Side-chain changes in a minibinder against KhpA

The target was the bacterial RNA-binding protein KhpA: MSAPRDEFAADAAVNPAVDPADLPQGDELTIGQERVLELISYVVVNLVSHPADVTVDILHRQDRDVYQVKVNPEDLGRVIGKGGQTARALRVLLTAVSARTDQRIGLDIVE

The starting design was an 89-residue minibinder: NPPGYINVVLPPPVLLAFYEALAGSREEARAFAEEFGLDEAVTVQITAEDARAFLEFLREQYRASKDEELKRHLAETIRQLEEKRREAQ

The site lay mainly on two helical stretches of KhpA, Arg35 to Leu47 and Gln85 to Thr101. They presented a hydrophobic surface, including Leu39, Tyr42, Val43, Ala89, Val92 and Leu93, along with the charged Arg35, Glu38, Arg88 and Arg100. The binder covered it with three helices, a strand and a loop.

All structures and binding outcomes described here were computed, not measured. Each round changed the best design so far, the incumbent, and was compared with it.

Round 1. Ala53Gly removed a methyl group in the binder's third helix that had rested on target Arg88. The model indicated improved binding, and the variant became the incumbent. Gly53 only grazed target Gln85 and Arg88. Elsewhere, binder Phe18 reached target Leu93 and binder Glu40 and Ala41 gained backbone hydrogen bonds to target Arg100, while binder Phe57 left target Gln85. Losing the methyl may have let the whole binder settle differently.

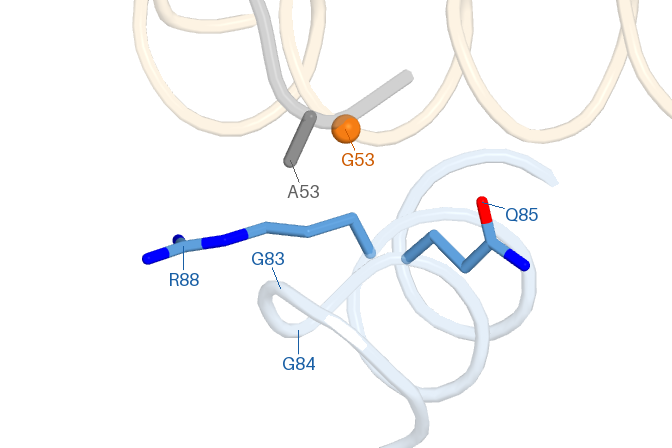
Ala53Gly, with the old residue in gray, the new one in orange, and target Gly83, Gly84, Gln85 and Arg88 in blue. Each close-up shows one of several predicted models, with close polar atoms joined by dashes; the text counts only contacts that most of the models share.

Round 2. Val42Leu+Gly53Glu enlarged a strand residue that lay against target Ala96 and the glycine beside target Gln85 and Arg88. The pair yielded a far looser predicted binder and was discarded. The model could not place this variant reliably, so there were no new contacts to read. Crowding at either position was plausible, but the two could not be separated.

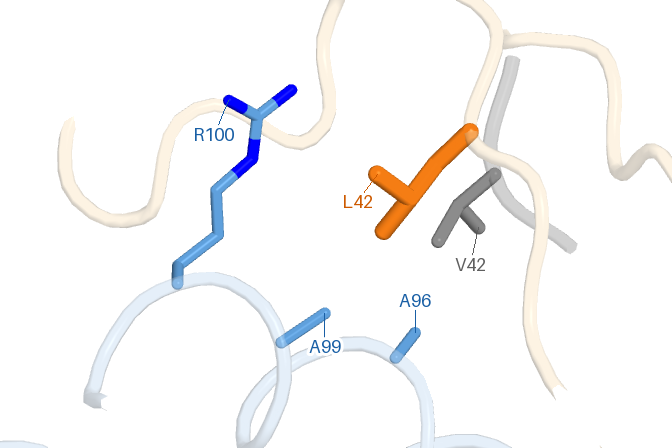
Val42Leu beside target Ala96, Ala99 and Arg100.

Round 3. Ala23Thr+Glu28Ile changed residues in the first and second helices that both touched target Tyr42. Together they made the design bind better in the prediction, and both were carried forward. Ile28 packed against Tyr42, whereas Thr23 only brushed that ring and its neighbours. Binder Leu22 gained target Leu93, while binder Tyr19 and Val42 lost target Val43 and Ala96, respectively. A hydrocarbon side chain probably suited the aromatic ring better than a carboxylate, though this round isolated neither change.

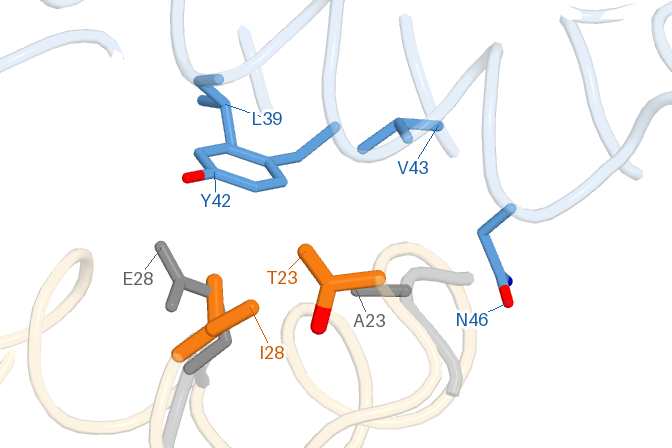
Ala23Thr+Glu28Ile with target Leu39, Tyr42, Val43 and Asn46.

Round 4. Gly24Gln+Phe36Ser altered a loop glycine near target Asn46 and a second-helix ring seated among target Arg35, Val36, Leu39, Val97 and Thr101. The consequence was far worse predicted binding, and the incumbent stayed. Gln24 found no lasting partner, Ser36 scarcely reached target Arg100, and binder Leu22 lost its backbone hydrogen bond to target Asn46 and its contact with Leu93. Emptying the hydrophobic pocket was the likeliest cause, although the loop may also have needed glycine's flexibility.

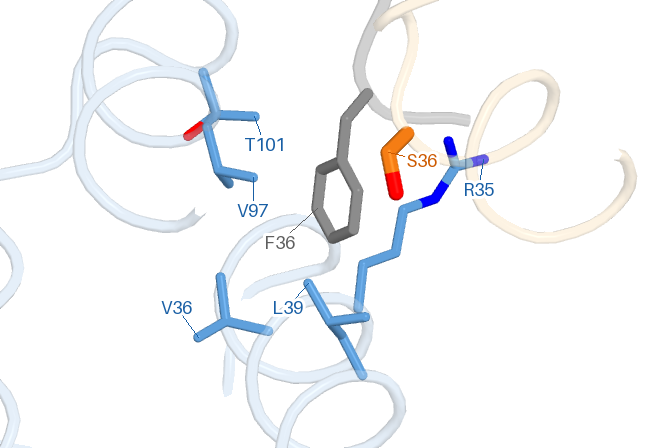
Phe36Ser among target Arg35, Val36, Leu39, Val97 and Thr101.

Round 5. Leu22Phe replaced a first-helix leucine that lay on target Val43, Leu90 and Leu93 and hydrogen-bonded through its backbone to Asn46. The model reported essentially unaltered binding, so leucine remained. Phe22 kept all those contacts and added target Ala89. The patch apparently had room for a ring but was already adequately covered.

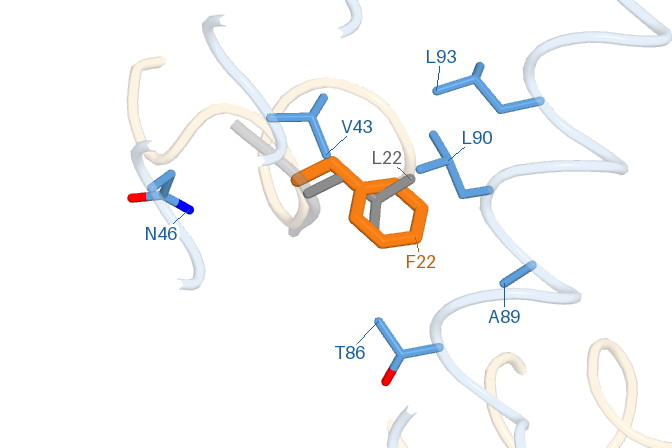
Leu22Phe with target Val43, Asn46, Ala89, Leu90 and Leu93.

Round 6. Phe32Val+Glu49Gln changed a second-helix ring lying across target Glu38, Leu39 and Tyr42, and a third-helix glutamate salt-bridged to target Arg88. Applied to the incumbent, they gave a much weaker predicted binder and were dropped. Val32 reached only Leu39, and Gln49 still touched Arg88 but without the charge pairing. Lost aromatic packing, the lost salt bridge or both could have been responsible.

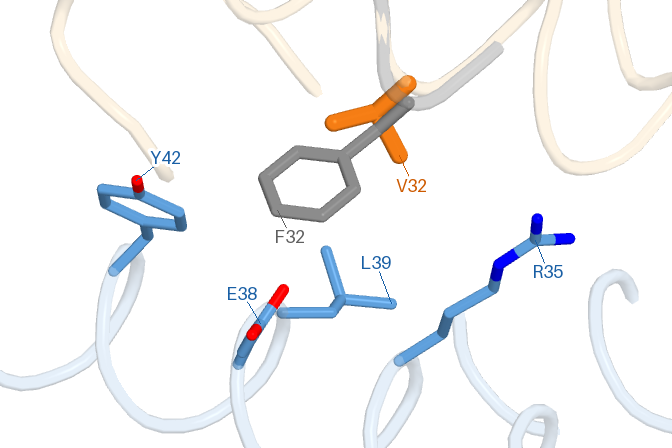
Phe32Val beside target Arg35, Glu38, Leu39 and Tyr42.

Round 7. Leu22Phe+Phe36Leu put a ring at the position touching target Val43, Leu90 and Leu93, and removed the one touching target Arg35, Val36, Leu39, Val97 and Thr101. This made the design bind worse in the model, and it was set aside. Phe22 added target Thr86 and Ala89, but Leu36 retained only Val97 and Thr101. Since Leu22Phe alone had been neutral, the loss pointed to Phe36Leu, probably because leucine could not span both target helices.

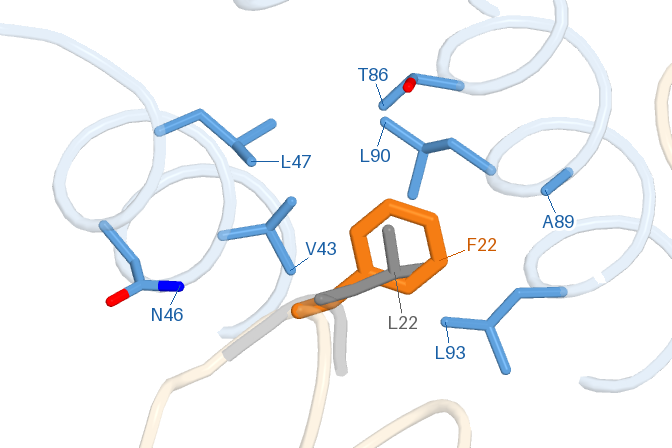
Leu22Phe among target Val43, Leu47, Thr86, Ala89, Leu90 and Leu93.

Round 8. Ile28Val shortened the second-helix side chain on target Tyr42 by one carbon. Predicted binding held, and the incumbent kept isoleucine. Val28 still lay against the ring, suggesting that either branched hydrophobic residue could serve.

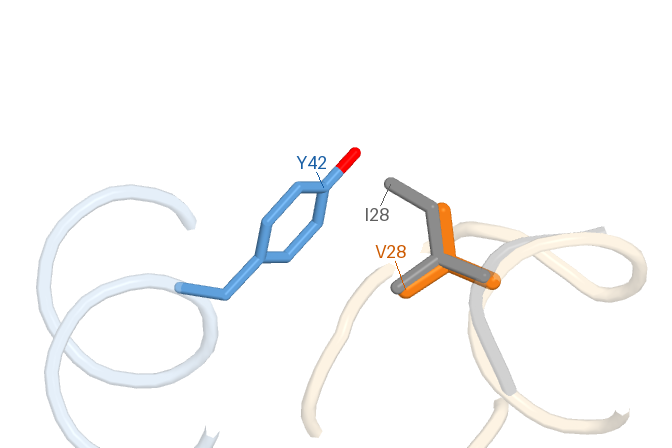
Ile28Val next to target Tyr42.

Round 9. Tyr19Leu replaced a first-helix tyrosine that contacted target Leu39 and Leu93. The model indicated greatly improved binding, and the change was adopted. Leu19 itself touched only Leu93. Binder Val42 regained target Ala96 and binder Phe57 made a backbone hydrogen bond to target Gln85, but the links from binder Leu22 to target Leu93 and from binder Ala41 to target Arg100 lapsed. These exchanges did not explain so large a gain; perhaps tyrosine's bulk or hydroxyl had fitted poorly against this nonpolar surface.

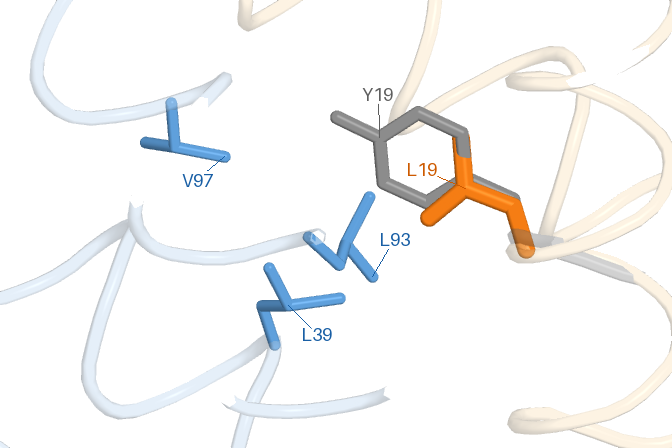
Tyr19Leu with target Leu39, Leu93 and Val97.

Round 10. Leu22Phe was now tried alongside Leu19, with the old Leu22 resting on target Val43 and Leu90. It yielded a binder predicted to match the incumbent and was not retained. Phe22 added target Ala89 and Leu93 and preserved the backbone bond to Asn46, while binder Phe57 lost its bond to target Gln85. The gains and the loss may have offset each other.

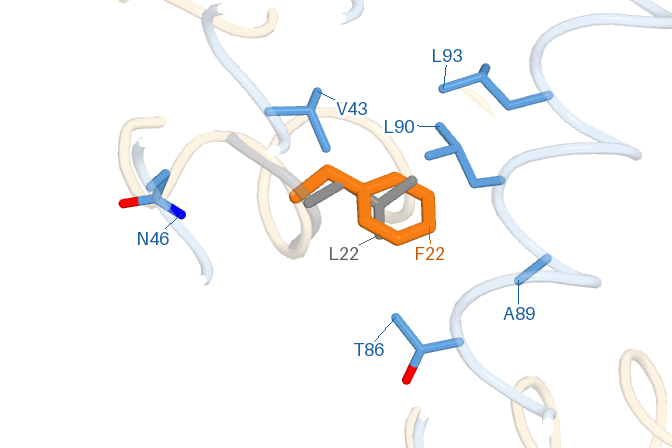
Leu22Phe near target Val43, Asn46, Ala89, Leu90 and Leu93.

Round 11. Phe18Val changed a first-helix residue that by then had no consistent contact with the target. It made the design bind better in the prediction and was carried forward. Val18 only skimmed target Ala89 and Leu93. Farther away, binder Ile46 met target Thr95, binder Asp50 met target Arg91, and binder Arg52 hydrogen-bonded to the backbone of target Gly83, although binder Phe57 lost its bond to Gln85. The benefit was probably indirect, with the smaller residue letting the strand and third helix reseat.

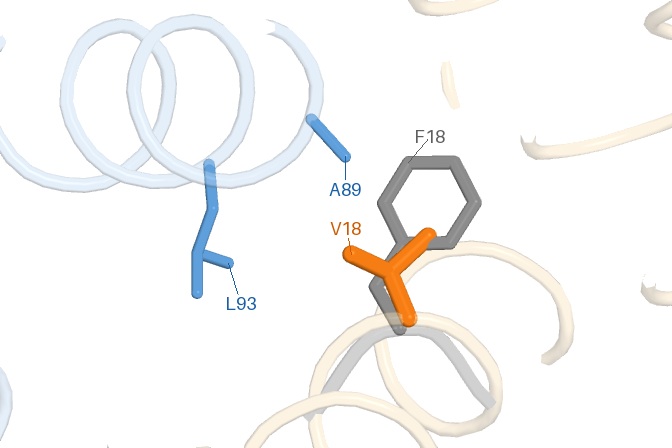
Phe18Val beside target Ala89 and Leu93.

Round 12. Thr23Ala restored the starting residue where threonine had come to rest on target Tyr42. Computed binding stayed level, and Thr23 remained. Alanine touched the same ring, so threonine's extra atoms seemed dispensable. That suggested Glu28Ile had supplied the gain in round 3, though the surrounding design had since changed.

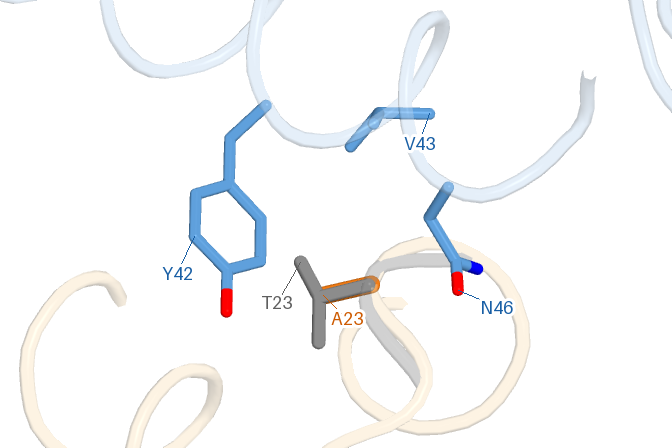
Thr23Ala with target Tyr42, Val43 and Asn46.

Round 13. Phe32Tyr+Phe54Leu altered the ring on target Glu38, Leu39 and Tyr42, and a third-helix ring on target Ala89 and Val92. The model showed about the same binding, and neither change was kept. Tyr32 hydrogen-bonded to Glu38 while still covering Leu39 and Tyr42, Leu54 kept the old partners, and binder Asp50 gained a salt bridge to target Arg91. Preserved packing probably explained the tie, although opposing effects could have cancelled.

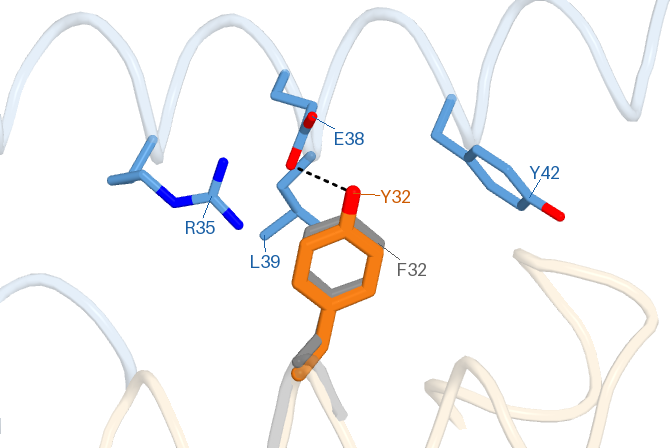
Phe32Tyr beside target Arg35, Glu38, Leu39 and Tyr42.

Round 14. Glu35Arg reversed the charge of a second-helix residue that formed a salt bridge with target Arg35 but also sat near target Glu38. The result was predicted to bind about as well as the incumbent, which stayed. The new arginine paired with target Glu38 and lay against the like-charged target Arg35, apparently trading one mix of attraction and repulsion for another.

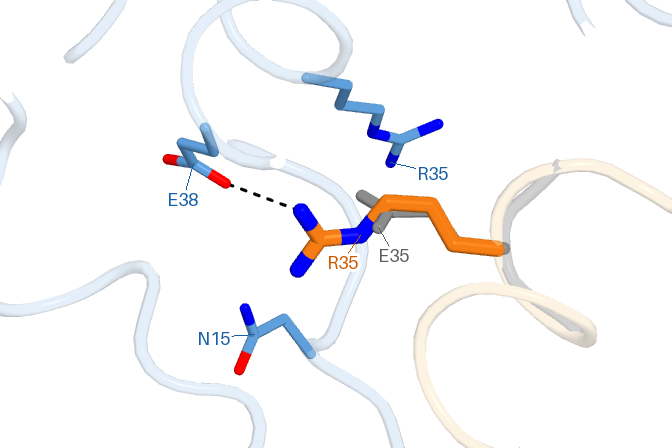
Glu35Arg, with the old binder superimposed on the new pose, near target Asn15, Arg35 and Glu38.

Round 15. Glu60Leu replaced a third-helix glutamate that made only glancing contact with target Gln85. The design bound no differently in the model, so glutamate remained. Leu60 was just as peripheral, although binder Phe57 recovered its backbone bond to Gln85. There was probably too little surface within reach for leucine to bury.

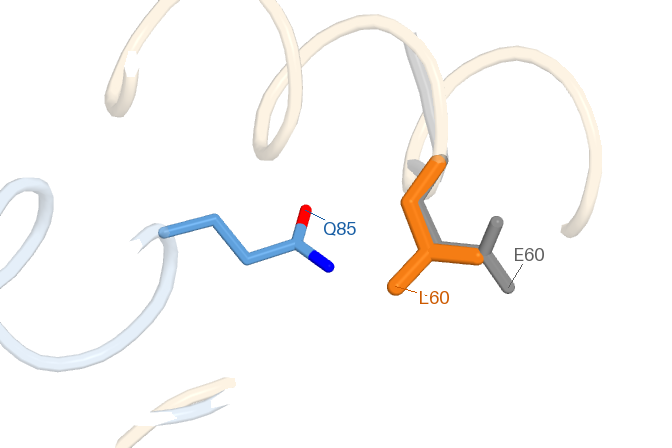
Glu60Leu next to target Gln85.

Round 16. Gln45Pro changed a strand residue that lightly touched target Thr95. Predicted binding held steady, and the change was not adopted. Pro45 packed against Thr95 while its binder neighbour Ile46 lost that contact, so one interaction seemed simply to replace the other.

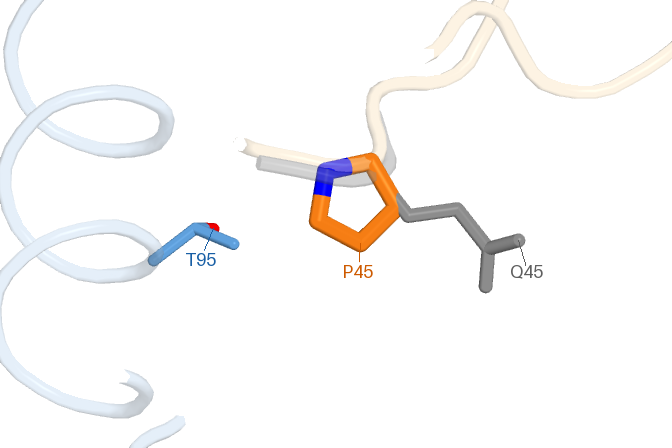
Gln45Pro beside target Thr95.

Round 17. Glu35Gln neutralized the glutamate paired with target Arg35 and close to target Glu38. The model indicated essentially unchanged binding, and the incumbent stood. Gln35 still lay against target Arg35, and losing the salt bridge was plausibly balanced by relief from the neighbouring negative charge.

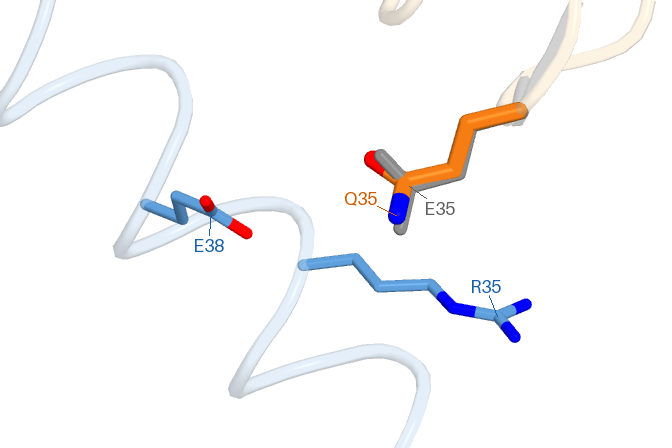
Glu35Gln with target Arg35 and Glu38.

The best design overall was that of round 11, carrying Phe18Val+Tyr19Leu+Ala23Thr+Glu28Ile+Ala53Gly. Its interface was modelled with confidence, and its predicted binding was far better than that of the start. Its sequence was: NPPGYINVVLPPPVLLAVLEALTGSREIARAFAEEFGLDEAVTVQITAEDARGFLEFLREQYRASKDEELKRHLAETIRQLEEKRREAQ

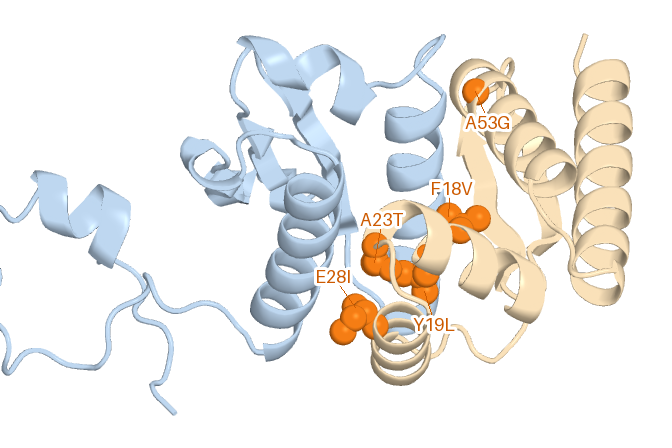
The whole final complex, with the target in pale blue, the binder in pale orange, and side chains that differ from the start as orange spheres.

Against KhpA, the predictions favored a hydrophobic face with large and compact residues in particular places. Binder position 36 did best with phenylalanine bridging the two target helices, and position 32 appeared to suit an aromatic ring over target Leu39 and Tyr42. Near target Leu93, smaller aliphatic residues at binder positions 18 and 19 outranked aromatic ones, and glycine outranked alanine at 53, beside target Arg88. Isoleucine or valine served at binder position 28, and leucine or phenylalanine at 22 and probably 54.

Around that face, the favored design laid its strand residues Val42, Val44 and Ile46 along the target helix bearing Thr95 and Ala96. It met target arginines with acids, pairing binder Glu40 with Arg100 and binder Glu49 and Asp50 with Arg88, though none of these pairings was tested alone. The alternatives tried at binder positions 23, 35, 45 and 60 made little difference. The predictions argued against shrinking binder Phe36 and, on the evidence of paired changes only, against shrinking Phe32 while neutralizing Glu49, or enlarging Val42 while placing glutamate at 53.